# Fitting a nanobody to a Brachyspira anti-sigma factor antagonist

The target is a putative anti-sigma factor antagonist from Brachyspira, or possibly one domain of it. Its site is a mostly helical surface where leucines and isoleucines lie alongside tyrosines, asparagines, a serine and a lysine.

Target sequence: MAIEFNDAYISIVPEANLCSSEEIYRFANESEEAASIRMPIVILDLKNTKEINSAGIAKILKLYKNLQALKIKLYMMNLNADVEPILKNLLLTYLITKIESVKDLDL

The binder is a 117-residue nanobody that starts as: EVQLVESGGGLVQPGRSLTLSCAASGSTSGYLITGWYRQAPGKQRELVAAIIGDIIIYADSVKGRFTISRDNAKNSIYLQMNSLRPEDTALYYCARTYLGPISRTYWGQGTQVTVSS

In silico complex, binder last:
């Protein structure tokens, strides 16, 4: 996980795909850590993620639900060409707003 | 395998209401997404409302007018459509999407809703 610190946000940047048990476990731990910091915004940056399976999707949904309960806004960015259609077909782009840059946020 | 059957469509005047029902049979559990889509003549199928896990979403064009609900005991979902407009005229489908190694969406055959004077 790479943390980009600002008074308003923290970024979760998975270093690999979201497919293997190890990858999913690491993402889940990074997600819990990011939520615990209680920044008002979390950004899921998928620049290094070229593949995602159902277990990865479930963990993204869990992240969304946990942050929603904490009143923390979740955004995602840098959706790979192979990943974005999967997320769109599963309606995750309705739940989690895609941004092109942190500058798209009114910070 | 799941089978989905829609009902409740019909011809109604603008401003009136309809309730659509979708009953599921067969393998009725283990889905991620269930919801309503519609397709007007000459247009692409579009989302109307869906339940993703326990989260409900609506297309902007129907927010405030349509309400999706789910009755798990009856393996059914419903779409309450209020304040119907001519532009709501379409074939309405229910759908379920299951996750697996390959995500799979099952569709009903559709029920026609026509809103006309």
């Amino acid at each position: 996980m790479a943390i980009e610190f600002n008074d308003a946000y923290i970024s979760i940047v998975p270093e690999a795909n979201l497919c293997s048990s190890e990858e999913i476990y690491r993402f889940a731990n990074e997600s819990e850590e990011a939520a615990s910091i209680r920044m008002p915004i979390v950004i899921l940056d998928l620049k290094n993620t070229k593949e995602i399976n159902s277990a990865g999707i479930a963990k993204i949904l869990k992240l969304y639900k946990n942050l929603q309960a904490l009143k923390i806004k979740l955004y995602m960015m840098n959706l790979n060409a192979d990943v974005e259609p999967i997320l769109k077909n599963l309606l995750l782009t309705y739940l989690i707003t895609k941004i092109e840059s942190v500058k798209d946020l009114d910070l | 395998e799941v089978q989905l059957v829609e009902s409740g469509g019909g011809l109604v005047q603008p401003g009136r209401s309809l309730t659509l029902s979708c009953a599921a049979s067969g393998s009725t559990s283990g889905y991620l997404i269930t919801g309503w889509y519609r397709q007007a003549p000459g247009k692409q199928r579009e989302l109307v409302a869906a339940i993703i896990g326990d989260i409900i979403i609506y297309a902007d064009s129907v927010k405030g007018r349509f309400t999706i609900s789910r009755d798990n005991a009856k393996n059914s979902i419903y779409l309450q459509m209020n304040s119907l407009r001519p532009e709501d005229t379409a074939l309405y489908y229910c759908a379920r999407t299951y996750l697996g190694p390959i995500s799979r969406t099952y569709w009903g055959q559709g029920t026609q809703v026509t809103v006309s004077s």

Every verdict on binding here comes from computation rather than measurement, as does every structure. Numbering runs sequentially along each chain, without an antibody scheme. Each trial makes swaps in the binder and is compared with the baseline, the best design so far.

## The three binding loops

Q: In the binder, Ile33 in CDR1 touches target Leu90 and Leu91, Ile52 in CDR2 touches target Leu61 and Leu91, and Leu99 in CDR3 touches target Ser54 and Leu90. After Ile33Leu, Ile52Leu and Leu99Glu, how well does it bind?

A: It is predicted to bind far less well, so the starting design stays. No reliable pose emerges, leaving no contacts to explain why.

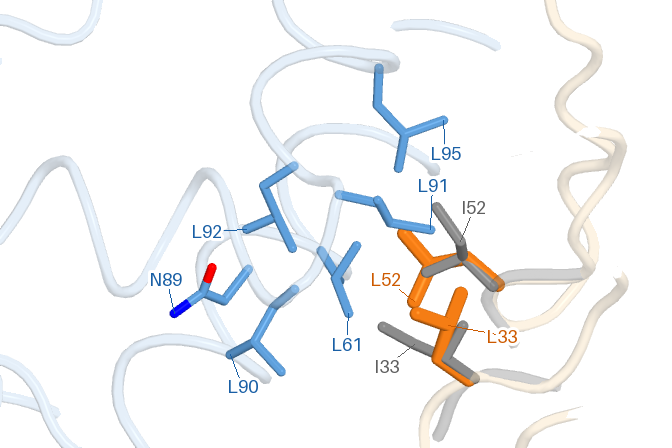
Ile52Leu and Ile33Leu are overlaid on the earlier pose, with old side chains gray, new ones orange, and target residues including Leu61, Leu90 and Leu91 blue. In every panel, a dashed line is a polar contact in that particular model; the discussion ignores those that don't recur across predictions.

Q: Binder Pro101 in CDR3 has no steady target contact. Does Pro101Asp, combined with the same Ile52Leu and Leu99Glu, outperform the baseline?

A: Yes, by a wide predicted margin, and all three swaps carry forward. Leu52 keeps only target Leu61, Glu99 keeps only target Ser54, and Asp101 makes no lasting contact. Elsewhere, binder Leu32 gains target Ile57 and Leu90, while binder Ile57 gains target Leu95. The loops may be settling more snugly onto the hydrophobic surface.

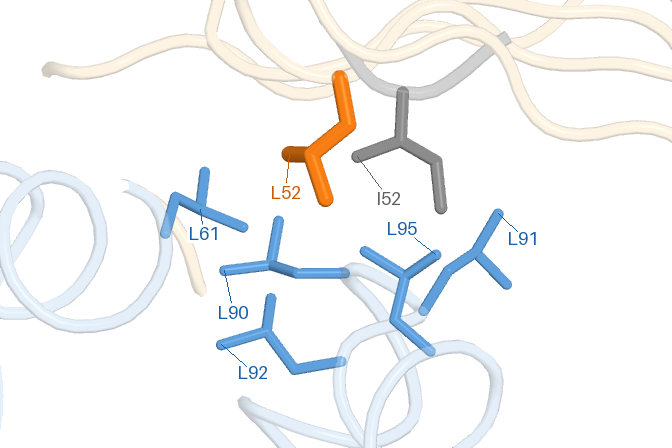
Ile52Leu appears with target Leu61, Leu90, Leu91, Leu92 and Leu95.

Q: Binder Ile33 rests on target Leu90 and Leu91, while Gly53 in CDR2 and Asp101 have no steady partners. How do Ile33Thr, Gly53Ala and Asp101Asn alter recognition?

A: Predicted recognition worsens. Thr33 holds Leu90 but loses Leu91, and Ala53 only grazes target Leu61. Binder Leu52 gains target Leu92, while Glu99 leaves target Ser54. The smaller, more polar threonine may cover the leucine pair poorly, though its effect is not isolated.

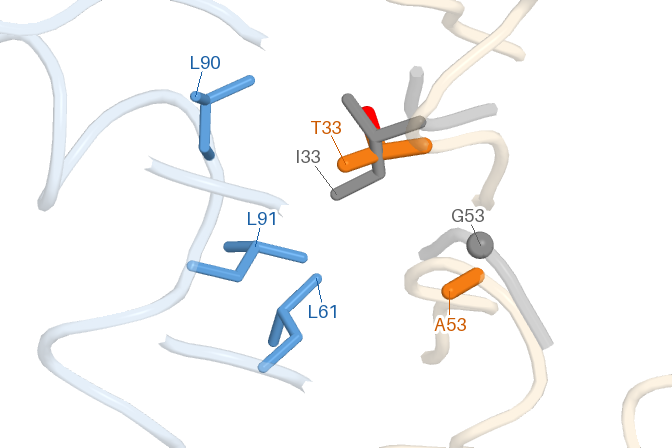
Ile33Thr and Gly53Ala appear with target Leu61, Leu90 and Leu91.

## CDR2 and the surface around target Tyr94

Q: Binder Asp54 forms a salt bridge with target Lys65, binder Ile57 lies against target Leu91, Tyr94 and Leu95, and binder Tyr58 makes a backbone hydrogen bond to Tyr94. How well does the nanobody bind after Asp54Tyr, Ile57Trp and Tyr58His?

A: Far less well, by prediction, and its placement becomes uncertain. Removing a charge pair while adding two bulky rings may be more than this loop can accommodate.

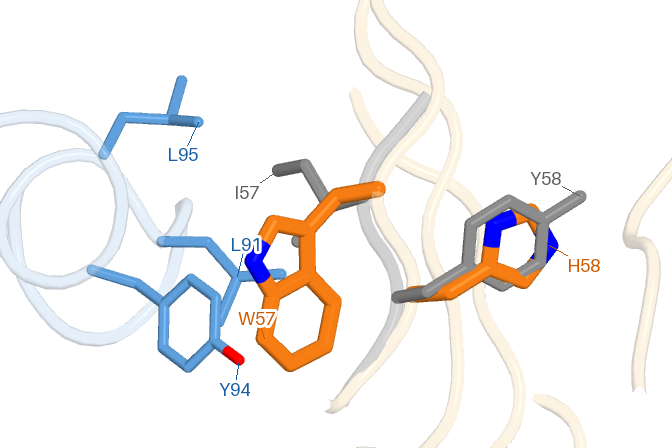
Ile57Trp and Tyr58His are overlaid on the earlier pose beside target Leu91, Tyr94 and Leu95.

Q: Does Ile57Asp alone, replacing the binder side chain that meets target Leu91, Tyr94 and Leu95, outperform the baseline?

A: No, it is predicted to underperform badly, with no dependable pose. The likely cause is the cost of stripping water from a charged group on a patch that offers no countercharge.

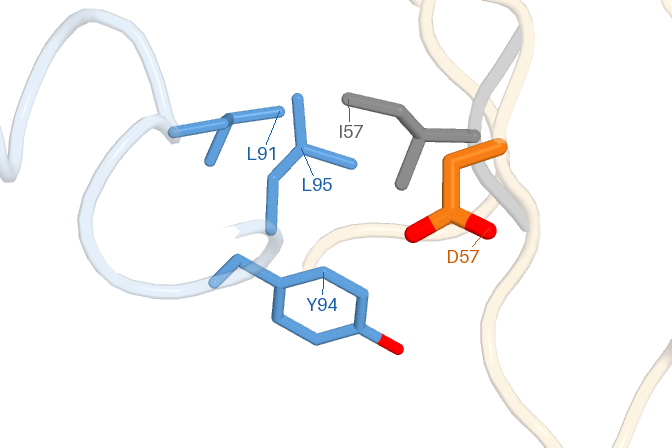
Ile57Asp is overlaid on the earlier pose beside target Leu91, Tyr94 and Leu95.

## Around target Asn89 and Leu90

Q: Binder Thr105 in CDR3 hydrogen-bonds to target Asn89. How does Thr105Ser alter recognition?

A: Predicted recognition is essentially unchanged, and the baseline stays. Serine keeps the bond, suggesting that threonine's extra methyl group matters little. Binder Glu99 loses target Ser54 at no evident cost.

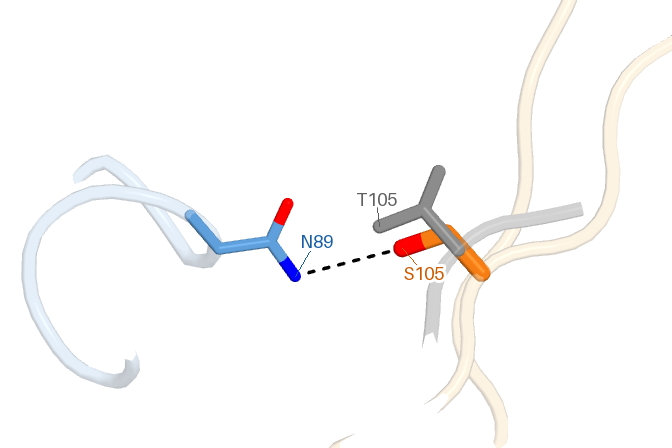
Thr105Ser appears with target Asn89.

Q: Binder Thr97 in CDR3 sits against target Leu90. After Thr97His, how well does the nanobody bind?

A: Expected binding is far weaker. His97 touches target Asn89 and Leu90 and hydrogen-bonds to the Asn89 backbone, but binder Thr105 loses its own bond to Asn89. The ring may crowd a space that suits a small residue.

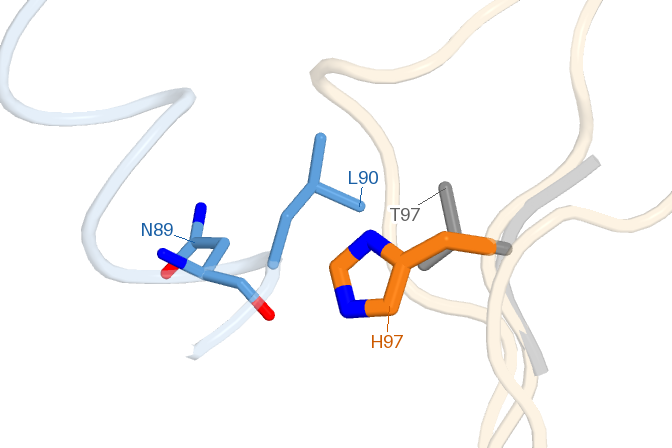
Thr97His appears with target Asn89 and Leu90.

Q: Binder Ile33 covers target Leu90 and Leu91, binder Ile57 covers the Tyr94 patch, and binder Thr105 bonds to target Asn89. Does a variant with Ile33Ser, Ile57Met and Thr105Tyr outperform the baseline?

A: No, its predicted binding falls far short. Ser33 loses steady contact, while Met57 keeps all three partners. Tyr105 touches Asn89 and bonds to its backbone, and binder Leu52 gains target Leu92. Uncovering the leucine pair is a plausible cause, although the other swaps may contribute.

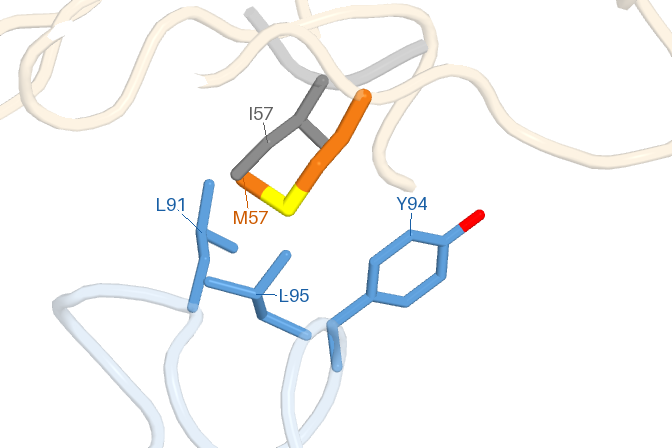
Ile57Met appears with target Leu91, Tyr94 and Leu95.

Q: How does Ile33Trp, at the same binder position over target Leu90 and Leu91, alter recognition?

A: Modelled recognition worsens sharply. Trp33 keeps both leucines and bonds to the backbone of target Asn89, and binder Ile102 adds a backbone hydrogen bond to Asn89. However, binder Leu32 loses target Ile57, and binder Ile57 loses target Leu91. The large indole seems to gain its contacts at its neighbours' expense.

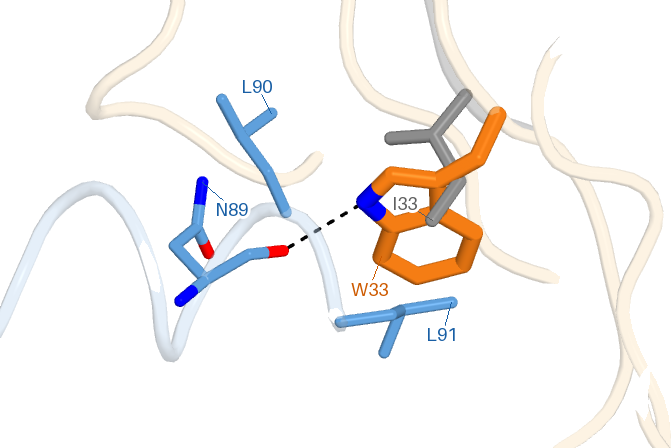
Ile33Trp appears with target Asn89, Leu90 and Leu91.

Q: Binder Leu32 in CDR1 touches target Ile57 and Leu90. How well does the nanobody bind when Leu32Tyr joins Ile33Trp at the leucine pair and Ile57Leu at the Tyr94 patch?

A: It is predicted to bind less well. Tyr32 adds target Leu61 and a bond to the Leu90 backbone, and Trp33 again bonds to the target's Asn89 backbone. But Leu57 misses Tyr94, and binder Tyr58, Thr97 and Glu99 lose their contacts with target Tyr94, Leu90 and Ser54, respectively. Bulk in CDR1 may again disturb the wider fit.

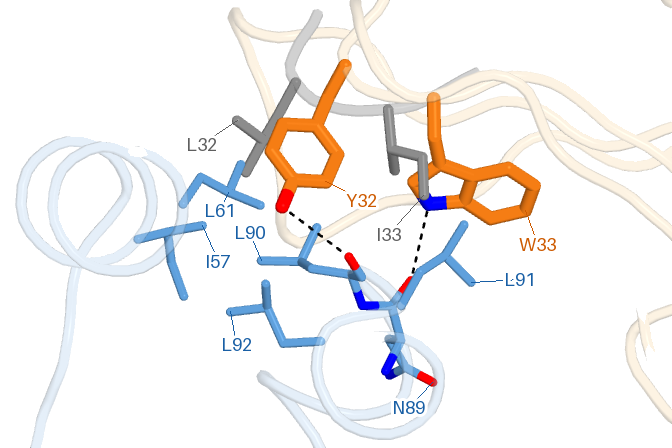
Leu32Tyr and Ile33Trp appear with target Ile57, Leu61 and Asn89 through Leu92.

## CDR2 between target Lys65 and Tyr94

Q: Binder Asp54 pairs with target Lys65, while binder Tyr58 makes a backbone bond to target Tyr94, which binder Ala59 just brushes. Do Asp54Thr, Tyr58Lys and Ala59Ser together outperform the baseline?

A: No, predicted binding is much poorer. Thr54 scarcely reaches Lys65, and neither Lys58 nor Ser59 holds a steady contact. Losing two polar anchors without replacement probably loosens the loop.

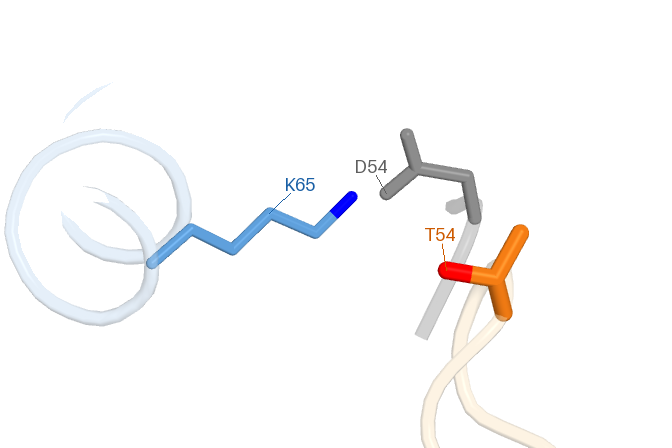
Asp54Thr appears with target Lys65.

Q: Binder Leu52 leans on target Leu61, with Tyr58 and Ala59 over by target Tyr94. How do Leu52Gln, Tyr58Trp and Ala59Gly alter recognition?

A: Computed recognition worsens greatly. Gln52 keeps Leu61 and bonds to the target's Leu90 backbone, but Trp58 only skims Tyr94 and Gly59 has no stable partner. Binder Leu32 trades target Ile57 for Ser54, while binder Glu99 and Ile102 lose target Ser54 and Leu90, respectively. One new hydrogen bond apparently cannot offset losses across all three loops.

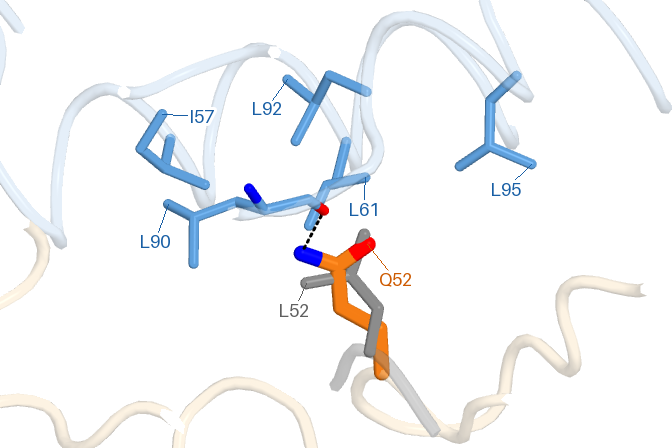
Leu52Gln appears with target residues including Leu61, Leu90 and Leu92.

## Around target Ser54 and Ile57

Q: Binder Ile102 in CDR3 nestles among target Asn53, Ser54, Ile86 and Leu90. After Ile102Gln, how well does the nanobody bind?

A: Predicted binding is far worse, and no trustworthy pose remains. Isoleucine probably acts as a hydrophobic plug here, a role that a polar amide fills poorly.

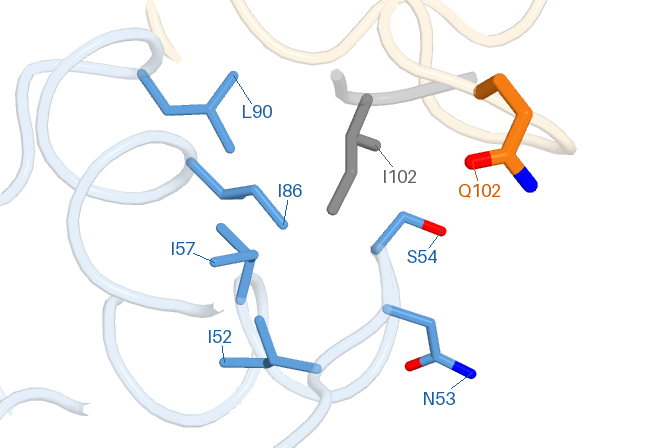
Ile102Gln is overlaid on the earlier pose near target Asn53, Ser54, Ile86 and Leu90.

Q: Binder Leu32 spans target Ile57 and Leu90. Does the Leu32His variant outperform the baseline?

A: No, it is expected to underperform by a long way, and it cannot be placed with confidence. Histidine's polar ring is likely a poor match for these two hydrocarbon side chains.

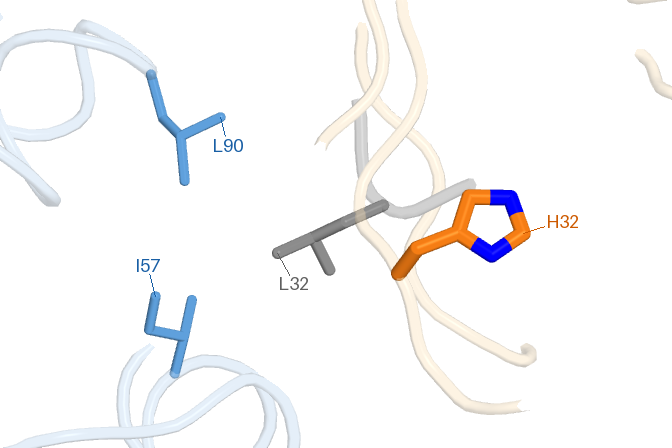
Leu32His appears with target Ile57 and Leu90.

Q: Binder Leu32 meets that same pair, while binder Asp54 and Thr105 hold target Lys65 and Asn89. How do Leu32Ile, Asp54Gly and Thr105Ser alter recognition?

A: Predicted recognition is about the same, so the baseline stays. Ile32 moves to target Ser54, Ser105 keeps its bond, and Gly54 gives up the salt bridge. Two gains may compensate: binder Gly53 makes a backbone hydrogen bond to Lys65, and binder Leu52 reaches target Leu92.

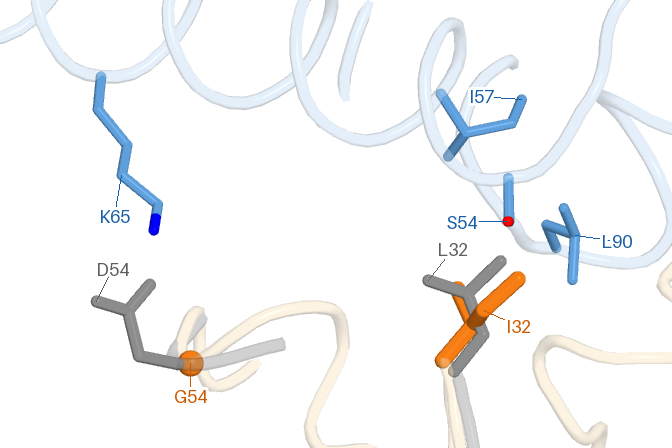
Leu32Ile and Asp54Gly appear with target Ser54, Ile57, Lys65 and Leu90.

Q: Binder Ala50 in CDR2 grazes target Leu91, Glu99 touches target Ser54, and Thr105 bonds to target Asn89. How well does the nanobody bind after Ala50Tyr, Glu99Asn and Thr105Gln?

A: Much less well, by prediction, and the pose shifts. Tyr50 meets target Leu61 and Leu90 and bonds to the Leu90 backbone, Asn99 loses steady contact, and Gln105 hardly reaches Asn89. Binder residues 33, 52 and 57 find new partners, but Leu32 loses both of its own and Ile33 loses Leu91. The big tyrosine may wedge the binder out of position.

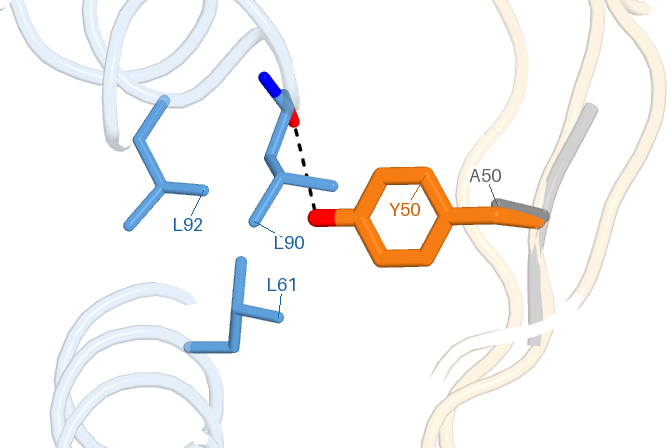
Ala50Tyr appears with target Leu61, Leu90 and Leu92, with the old binder overlaid on the new pose.

Q: Binder Leu32 rests on target Ile57 and Leu90, Tyr58 bonds to target Tyr94, and Glu99 touches target Ser54. Do Leu32Asp, Tyr58Leu and Glu99Asp outperform the baseline?

A: No, predicted binding drops steeply, with no reliable pose. A charge at position 32 is a reasonable suspect given the histidine result, but this trial cannot separate the three swaps.

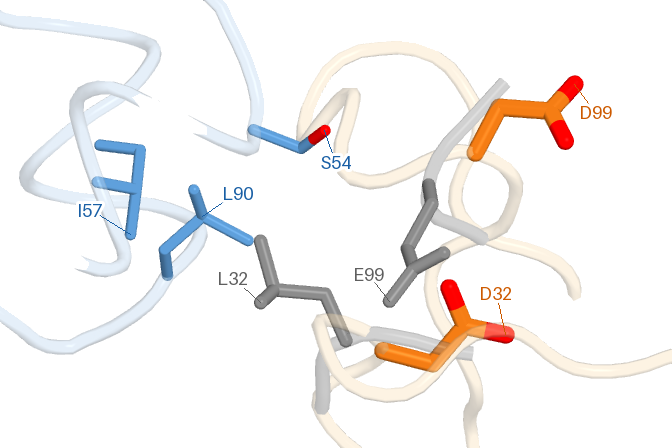
Leu32Asp and Glu99Asp are overlaid on the earlier pose beside target Ser54, Ile57 and Leu90.

## From the target's leucine pair to Tyr64

Q: Binder Ile33 lies across target Leu90 and Leu91. How does Ile33Leu alone alter recognition?

A: Predicted recognition improves, and the swap joins the baseline. Leu33 touches the same two residues, so the gain may reflect a closer fit when the side chain branches one carbon farther out.

This design differs from the first trial's variant only in having Asp101 instead of proline. That position therefore matters greatly to the prediction in this background, perhaps through the shape of CDR3, since no direct contact explains it.

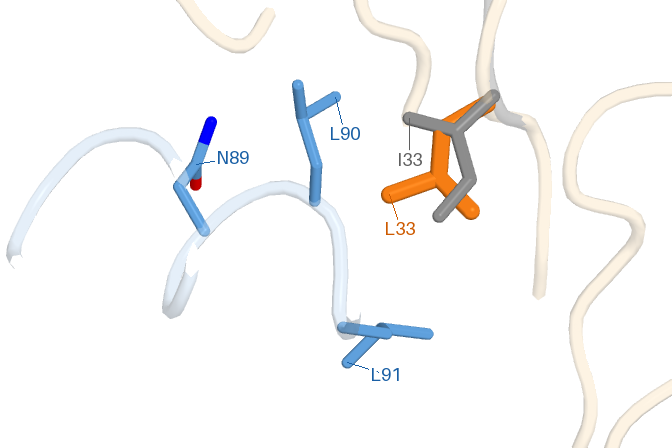
Ile33Leu appears with target Asn89, Leu90 and Leu91.

Q: Binder Ile55 in CDR2 sits against target Tyr64, Lys65 and Leu95. After Ile55Trp, how well does the nanobody bind?

A: It is predicted to bind less well, so isoleucine stays. Trp55 keeps all three partners and adds target Gln68, while binder Leu52 gains target Leu92. These contacts do not explain the decline.

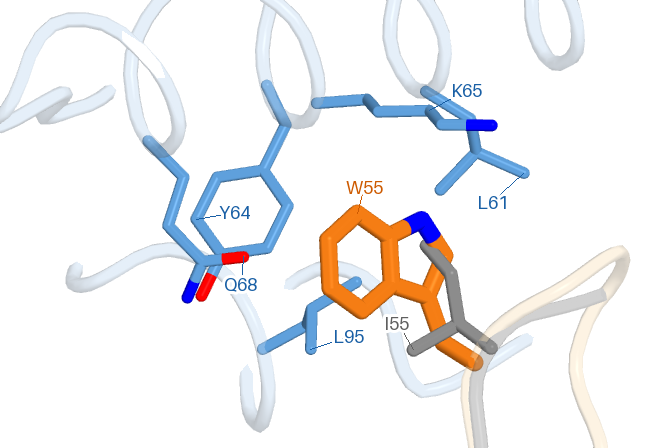
Ile55Trp appears with target Leu61, Tyr64, Lys65, Gln68 and Leu95.

## The whole interface

The best design carries Ile33Leu, Ile52Leu, Leu99Glu and Pro101Asp. It is predicted to bind far better than the start, with a confidently modelled interface.

Its sequence is: EVQLVESGGGLVQPGRSLTLSCAASGSTSGYLLTGWYRQAPGKQRELVAAILGDIIIYADSVKGRFTISRDNAKNSIYLQMNSLRPEDTALYYCARTYEGDISRTYWGQGTQVTVSS

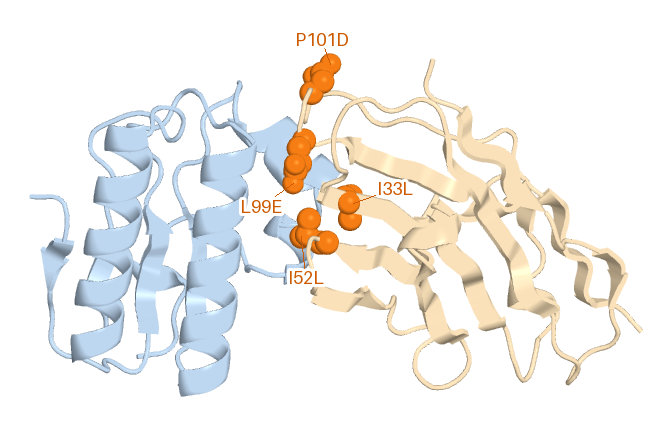
The final complex shows the target in pale blue and the binder in pale orange, with side chains that differ from the start as orange spheres.

The predictions favor medium-sized aliphatic side chains over this target's hydrophobic surface. Binder Leu32, Leu33 and Ile102 surround target Leu90, and binder Leu52 meets target Leu61. Binder Ile55, Ile57 and framework Leu47 cover the area formed by target Tyr64, Leu91, Tyr94 and Leu95.

Around that core, they favor a small residue such as threonine at binder position 97, threonine or serine at 105 to bond with target Asn89, and aspartate over proline at 101. Binder Tyr58, with its backbone bond to target Tyr94, looks worth keeping, although it is never swapped alone. The salt bridge from binder Asp54 to target Lys65 appears replaceable when other contacts step in.

The predictions disfavor polar or charged replacements at binder positions 32, 57 and 102, and probably small polar ones at 33. They also disfavor tryptophan at 33 or 55 and histidine at 97: each adds contacts of its own, yet each weakens predicted binding.